# Mutating a nanobody against a KEOPS complex subunit

The target is a KEOPS complex subunit from Fervidicoccus fontis, possibly just one domain of it.

Target sequence: MKKLNENLFNIKADIQISLTNENLCKSIINSLVPDDLTSSPELQVKTYNLKTSILIQIVYKGINILTVRNTIEDYINSIETVINSIKGAKEKL

Starting nanobody, numbered sequentially along the chain: QVQLVESGGALVQPGGSLRLSCAASGFTSTYPIARWYRQAPGKEREWVAGMFTSTGETSYEDSVKGRFTISRDDARNTVYLQMNSLKPEDTAVYYCNVQDYDDYWGQGTQVTVSS

Co-folded model of the target and the binder:
């Protein structure tokens, strides 16, 4: 039997997003799906905020590094959706 | 076992300076965010300053911008709040907050700014 079940990767990724609008920051942090959730034993994601900045911390211990890339893409897409939703609302005023 | 120990609170005159320290122990890894809060008698606890420890980005409540500086010494695993140009309205108990998956709080240290 091969011993391929052990973690090949031990990855920590920090993504900081700096904004100028506190309400936008709150809207983004409230919309992000995983918050203290364990989506799997291998992947943990936690988001933190300061007044106008967001830190997304991804901790991955597993064998498939593409999980990290896909997680980052999902977060970026979610943030873009919130920003576009807010822009649309402001334009109708 | 995680512990946060604040120190440096004192009685100072208006215009004075003070440095608060928050020594963190029992963490197995670096914590991503550190914050200072304060609570004056009869008021709600309010956020004062914060930093992302991984990137070094800082943020401040408007009334303390330019007067207070949050910083961290990685070697001592200690977070600081440098307070300059202190005013009577800065009088409060100051609390250190550190967060990873859990929130950790110190016991508080009293700062009194009075003539």
């Amino acid at each position: 039997m091969k011993k391929l079940n052990e973690n090949l990767f031990n990855i920590k990724a920090d993504i900081q997003i700096s904004l100028t609008n506190e309400n936008l920051c709150k809207s983004i942090i409230n919309s992000l799906v995983p918050d203290d959730l364990t989506s799997s034993p291998e992947l943990q994601v936690k988001t933190y905020n300061l007044k106008t900045s967001i830190l997304i911390q991804i901790v991955y211990k597993g064998i498939n590094i593409l999980t990290v890339r896909n997680t980052i893409e999902d977060y970026i897409n979610s943030i873009e959706t919130v920003i576009n939703s807010i822009k649309g609302a402001k334009e109708k005023l | 076992q995680v512990q946060l120990v604040e120190s440096g609170g004192a009685l100072v005159q208006p215009g004075g300076s003070l440095r608060l320290s928050c020594a963190a122990s029992g963490f197995t890894s670096t914590y991503p965010i550190a914050r200072w809060y304060r609570q004056a008698p009869g008021k709600e606890r309010e956020w004062v300053a914060g930093m992302f420890t991984s990137t070094g980005e800082t943020s401040y409540e408007d009334s303390v911008k330019g007067r207070f500086t949050i910083s961290r010494d990685d070697a001592r695993n200690t977070v600081y709040l440098q307070m300059n140009s202190l005013k009577p309205e800065d009088t409060a108990v100051y609390y250190c907050n550190v967060q990873d998956y859990d929130d950790y709080w110190g016991q508080g240290t009293q700062v009194t700014v009075s003539s």

All structures and outcomes here are computed predictions, with no experimental measurement behind them.

Round 1. P32R is predicted to be damaging. In the starting design, Pro32 of CDR1 rests against the target's Tyr48, whereas with arginine the model cannot place the nanobody reliably. A long, charged side chain may be a poor substitute for a compact ring that also stiffens the loop. The starting design remains the parent sequence.

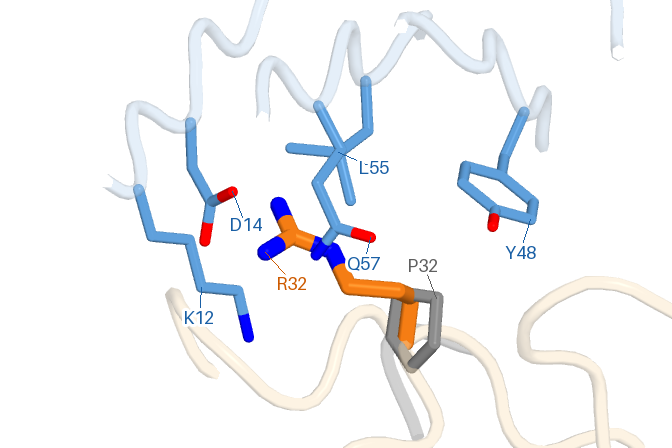
P32R laid onto the parent's pose near target Tyr48, Leu55 and Gln57, with the old side chain gray, the new one orange and target residues blue. Dashes in these pictures mark polar contacts in a single prediction; the discussion ignores those that don't recur across predictions.

Round 2. S54Y is inferior by the score and is dropped. Ser54 in CDR2 hydrogen-bonds to the target's Asp14, and the tyrosine variant has no dependable binding mode. Tyrosine also carries a hydroxyl, but probably holds it too far out to reproduce that bond.

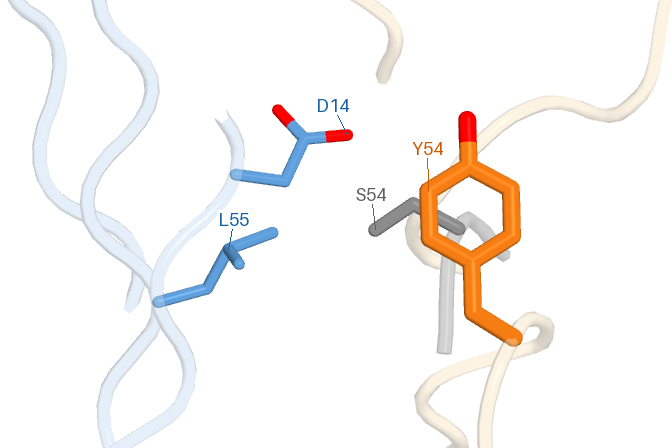
S54Y with target Asp14 and Leu55.

Round 3. F52T is predicted to diminish binding and is rejected. Phe52 in CDR2 lies against a broad patch of the target: Gln16, Tyr48, Asn49, Leu50, Ser53, Ile54 and Leu55. With threonine the docking becomes uncertain, presumably because so small a side chain leaves much of this surface uncovered.

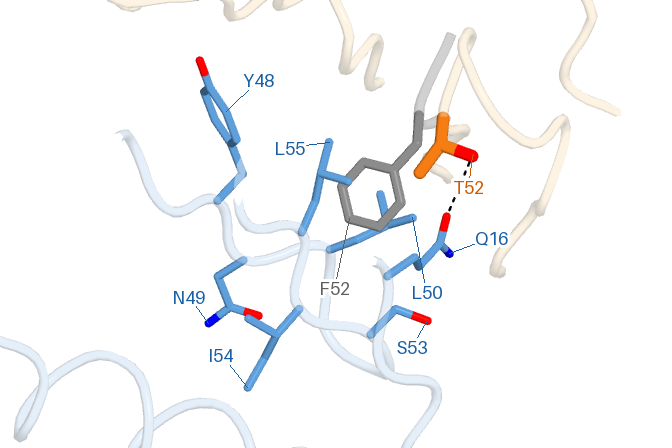
F52T among target Gln16, Tyr48, Leu50 and Leu55.

Round 4. D100S scores as inferior, so aspartate stays. Asp100 in CDR3 makes a backbone hydrogen bond to the target's Tyr48, and the variant cannot be positioned with confidence. Serine has the same backbone atoms, so that contact does not explain the loss.

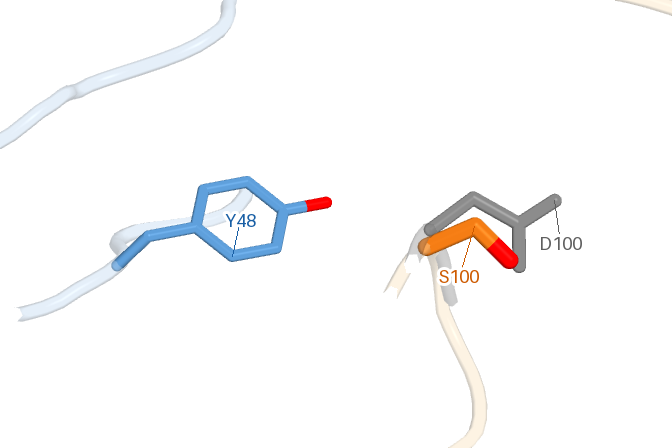
D100S beside target Tyr48.

Round 5. T58I is predicted to be advantageous and becomes the parent sequence. This CDR2 position only grazes the target's Leu50, whether it holds threonine or isoleucine, so the contacts do not account for the gain. Isoleucine suits an extended backbone and might steady this stretch of the nanobody.

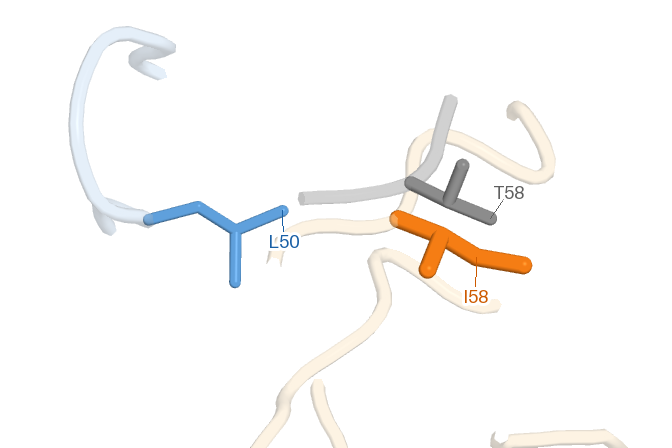
T58I near target Leu50.

Round 6. G50N is predicted to be severely damaging and is discarded. The nanobody's Gly50, at the start of CDR2, just brushes the target's Leu50, and asparagine leaves the model without a trustworthy complex. Glycine's lack of a side chain may be what lets the two surfaces approach.

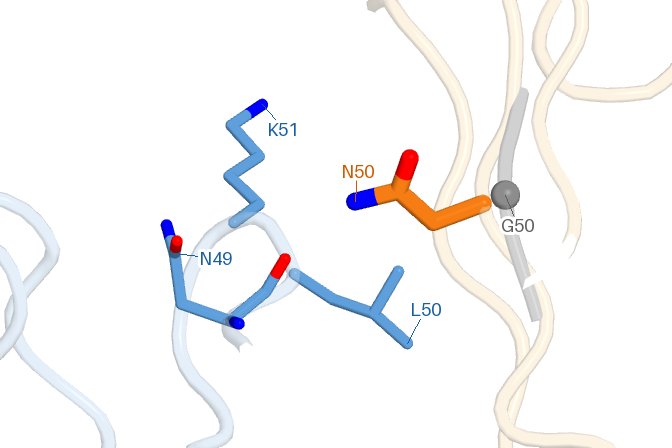
G50N laid onto the parent's pose, with target Asn49, Leu50 and Lys51.

Round 7. G50L is also far inferior by the score, and glycine is retained. A nonpolar side chain could in principle turn the faint contact with the target's Leu50 into close packing, but no reliable arrangement emerges. Since polar and nonpolar replacements both fare badly, space or backbone shape seems to matter more than polarity.

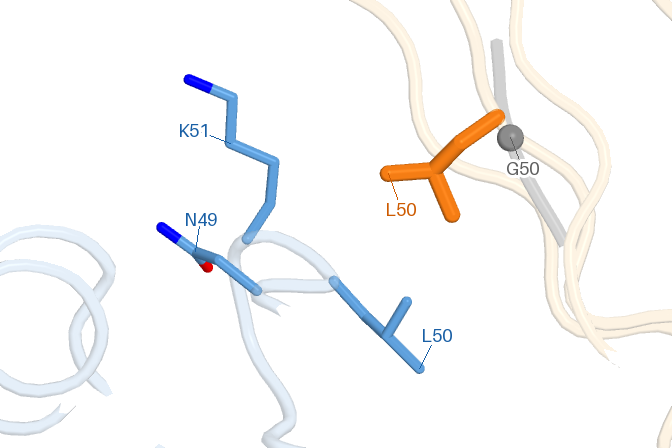
G50L with target Asn49, Leu50 and Lys51.

Round 8. P32N sharply diminishes predicted binding and is not kept. In the current parent, Pro32 touches the target's Gln57 as well as Tyr48, while the asparagine variant has no settled position. Asparagine is much shorter than arginine, which suggests that both mutations suffer from losing proline's rigidity or its nonpolar ring.

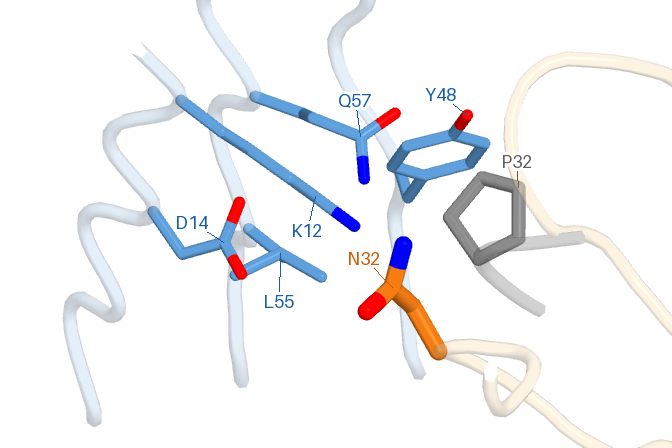
P32N near target Tyr48, Leu55 and Gln57.

Round 9. S59T is predicted to be very damaging, leaving the parent unchanged. Ser59 in CDR2 sits against the target's Leu50, and with one added methyl group the model no longer docks the nanobody convincingly. The fit may be too snug for a branched side chain.

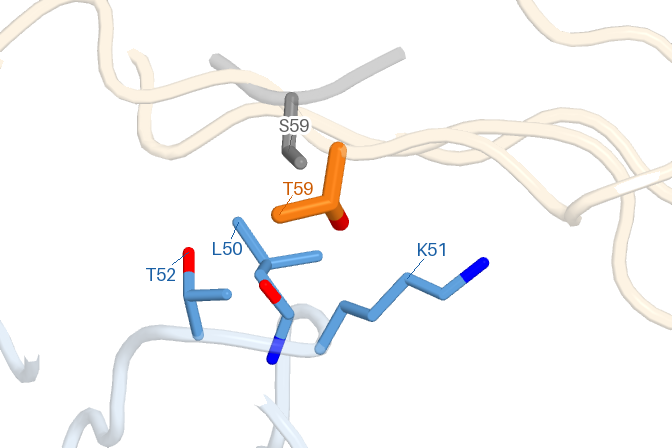
S59T beside target Leu50, Lys51 and Thr52.

Round 10. F52S is far inferior by the score and is set aside. Like threonine, serine removes the ring that lies against the target's Tyr48, Leu50, Leu55 and their neighbors, and the placement is again unreliable. The two results point to the nanobody's Phe52 as an anchor.

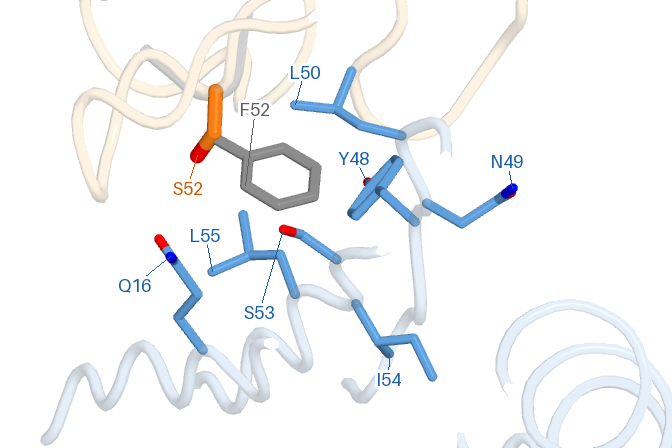
F52S laid onto the parent's pose, with target Gln16, Tyr48, Leu50 and Leu55.

Round 11. Y101H is predicted to be tolerated, scoring about level with the parent, which stays in place. Tyr101 in CDR3 contacts the target's Thr38, Gln44 and Lys46. Histidine keeps only Gln44, but hydrogen-bonds to it as well, which may compensate for the narrower packing.

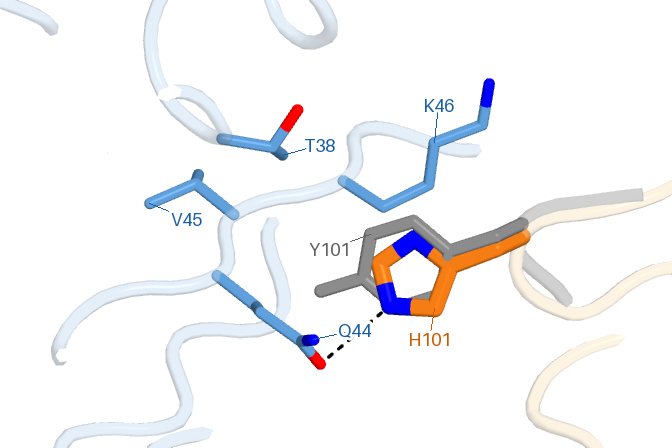
Y101H with target Thr38, Gln44, Val45 and Lys46.

Round 12. Y101F is predicted to boost binding and is carried forward alongside T58I. The ring leaves the target's Thr38, keeps Gln44 and Lys46, and picks up Val45, Gln57 and Val59. The nanobody's Gln99 also comes to rest on target Lys46. Without a hydroxyl to accommodate, the ring can apparently settle onto a more hydrophobic part of the target's strands.

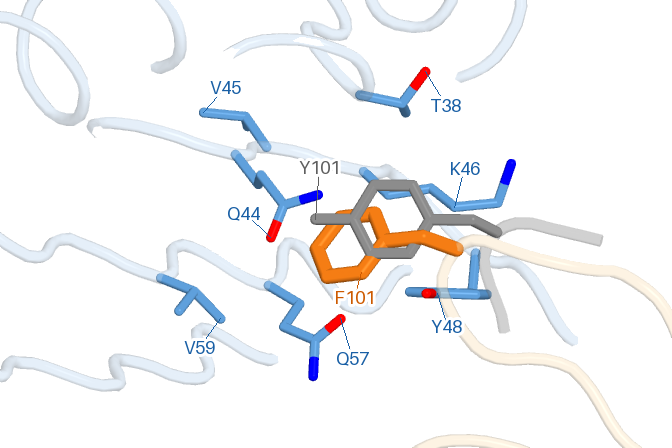
Y101F with target Gln44, Val45, Lys46, Gln57 and Val59.

Round 13. R35F is inferior by the score and is not adopted. Arg35 of CDR1 only skims the target's Asn49, and phenylalanine adds just a faint touch on Leu50. Elsewhere, the nanobody loses hydrogen bonds from Ser54 to target Asp14 and from the Asp100 backbone to target Tyr48, along with Gln99's packing on target Lys46. New contacts with the target's Lys51 and Gln57 seem not to compensate, so arginine may help indirectly by holding the interface in position.

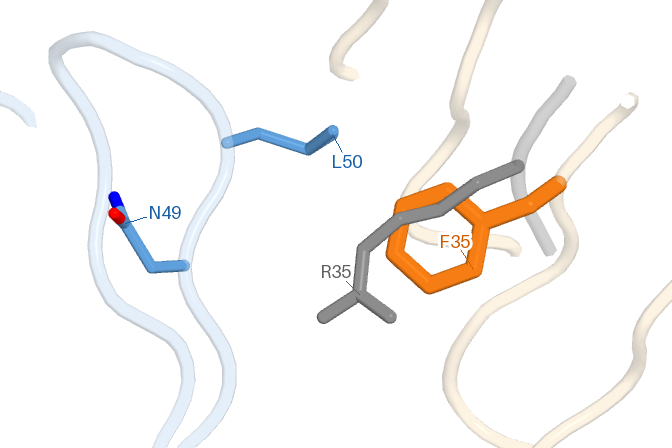
R35F near target Asn49 and Leu50.

Round 14. G50L, now tested on the parent containing Phe101, is again predicted to be severely damaging and is dropped. Glycine's light contact with the target's Leu50 gives way to an uncertain complex, so the improved CDR3 packing does not rescue this mutation.

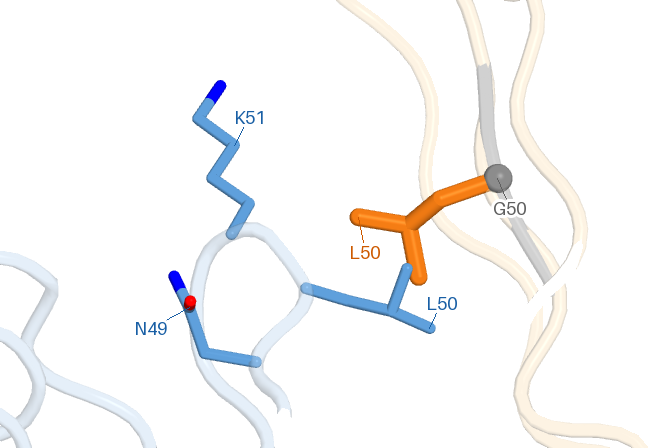
G50L laid onto the parent's pose, with target Asn49, Leu50 and Lys51.

Round 15. E57Q makes essentially no difference to the score, and the parent keeps glutamate. Glu57 in CDR2 hydrogen-bonds to the target's Gln16 and Ser53 and also leans on Leu50. Glutamine keeps the Gln16 bond and still touches Ser53, but gives up the second bond and the Leu50 contact, while the nanobody's Tyr60 gains a backbone hydrogen bond to target Lys51. With neutral partners at this spot, the negative charge appears dispensable.

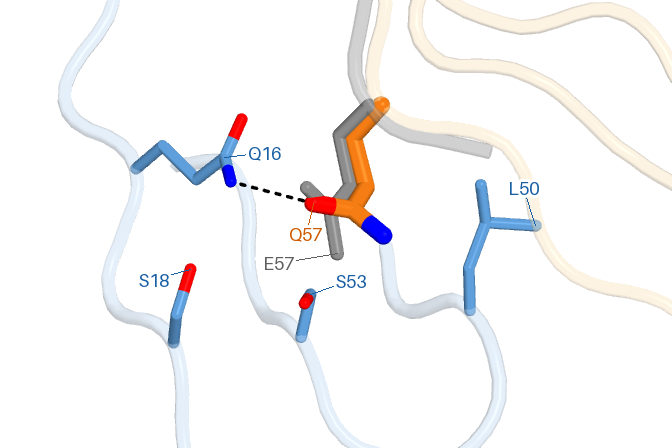
E57Q with target Gln16, Ser18, Leu50 and Ser53.

Round 16. F101T is predicted to diminish binding, so phenylalanine remains. Where the ring covers the target's Gln44, Val45, Lys46, Gln57 and Val59, threonine makes only glancing contact with Lys46 and Tyr48. The nanobody's Gln99 also slips off target Lys46. Tyrosine, histidine and phenylalanine all pack here, suggesting that it takes a ring to reach this surface.

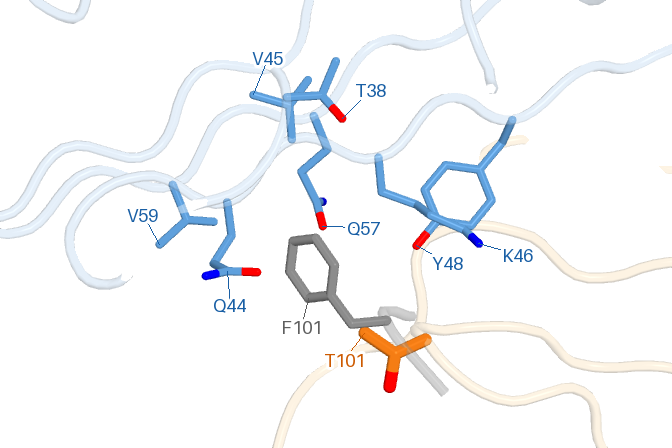
F101T with target Gln44, Lys46, Tyr48, Gln57 and Val59.

Round 17. Q99E is superior by the score and joins the parent sequence. Gln99 in CDR3 lies against the target's Lys46 and Tyr48. Glutamate, of nearly the same shape, keeps the Tyr48 contact and forms a salt bridge with Lys46, a likely source of the gain. The loop also adjusts: the backbone hydrogen bond to target Tyr48 passes from Asp100 to Phe101, and Asp100 bonds to target Gln57.

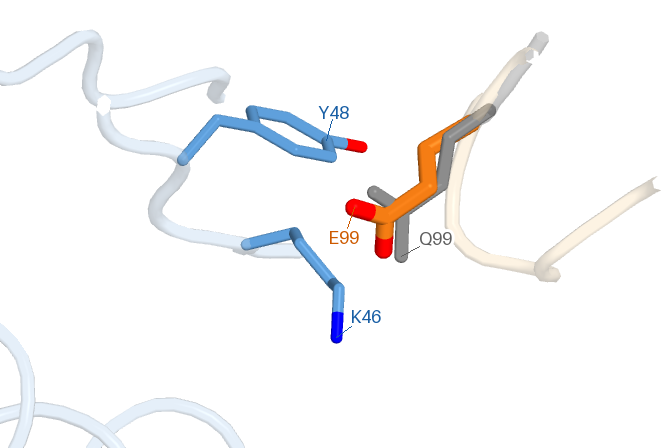
Q99E with target Lys46 and Tyr48.

Round 18. F52W is predicted to be damaging and is rejected. Tryptophan covers the same target residues as phenylalanine and adds a hydrogen bond to Ser53, while the nanobody's Trp47 and Tyr60 gain contacts with target Leu50 and Lys51, respectively. However, the nanobody's Ser54 loses hold of target Asp14, and Pro32 parts from target Gln57. The larger ring seems to displace its neighbors, so this site can apparently be overfilled as well as underfilled.

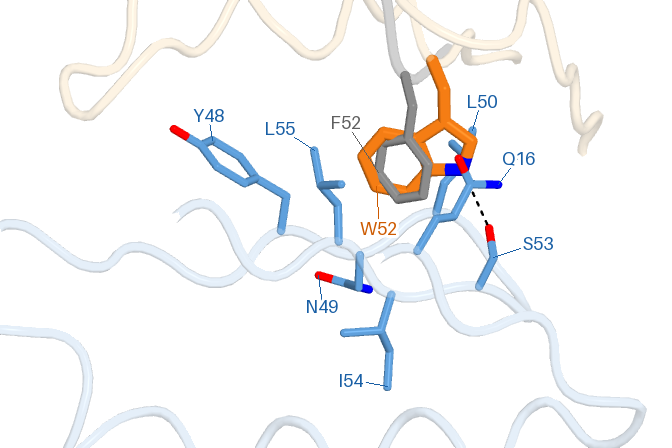
F52W among target Gln16, Tyr48, Leu50, Ser53 and Leu55.

Round 19. G50M greatly diminishes predicted binding, and the parent stands. Glycine scarcely meets the target's Leu50, yet even flexible methionine yields no credible docking. As with asparagine and leucine, there is probably too little room for the side chain.

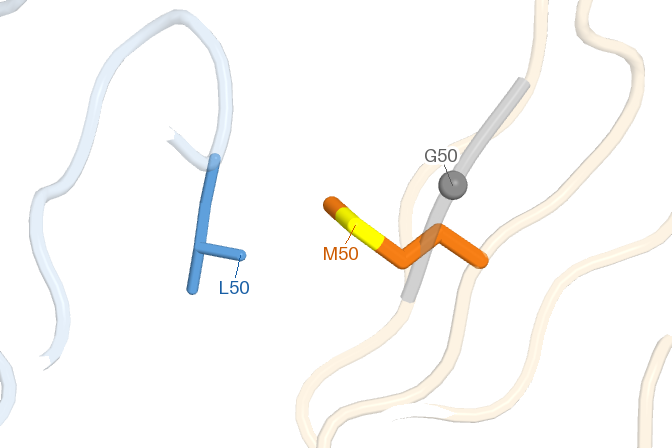
G50M near target Leu50.

The best design overall is T58I+Q99E+Y101F. It is far superior to the starting nanobody by the score, although its predicted interface is only moderately confident.

Final sequence: QVQLVESGGALVQPGGSLRLSCAASGFTSTYPIARWYRQAPGKEREWVAGMFTSTGEISYEDSVKGRFTISRDDARNTVYLQMNSLKPEDTAVYYCNVEDFDDYWGQGTQVTVSS

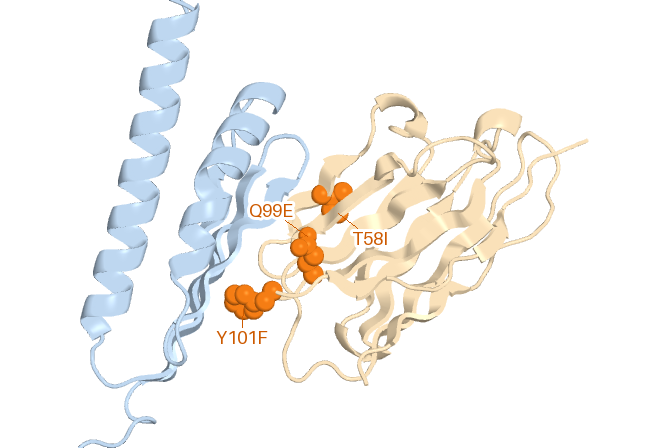
The whole final complex, with the target pale blue, the nanobody pale orange and the side chains that differ from the start shown as orange spheres.

Against this target, the predictions favor well-sized hydrophobic groups laid on its strands. The nanobody's Phe52 anchors the patch around target Tyr48, Leu50 and Leu55, with Pro32 and Ile33 also covering Tyr48. Phe101 supplies a second anchor near target Val45 and Val59. Phenylalanine is the best residue tested at both anchors.

Around them, the predictions favor matched polar partners: an acidic side chain at nanobody position 99 for target Lys46, a small hydroxyl at 54 for target Asp14, and glutamate or glutamine at 57 for target Gln16. Isoleucine at 58, Arg35 and Asp100 are also preferred, for less clear reasons.

The changes to avoid, by these predictions, are added bulk at the nanobody's Gly50, Ser54 or Ser59, polar replacements for Pro32, small side chains at either anchor, and an oversized ring at 52. Gly50 shows that a position can be highly sensitive even when it hardly touches the target.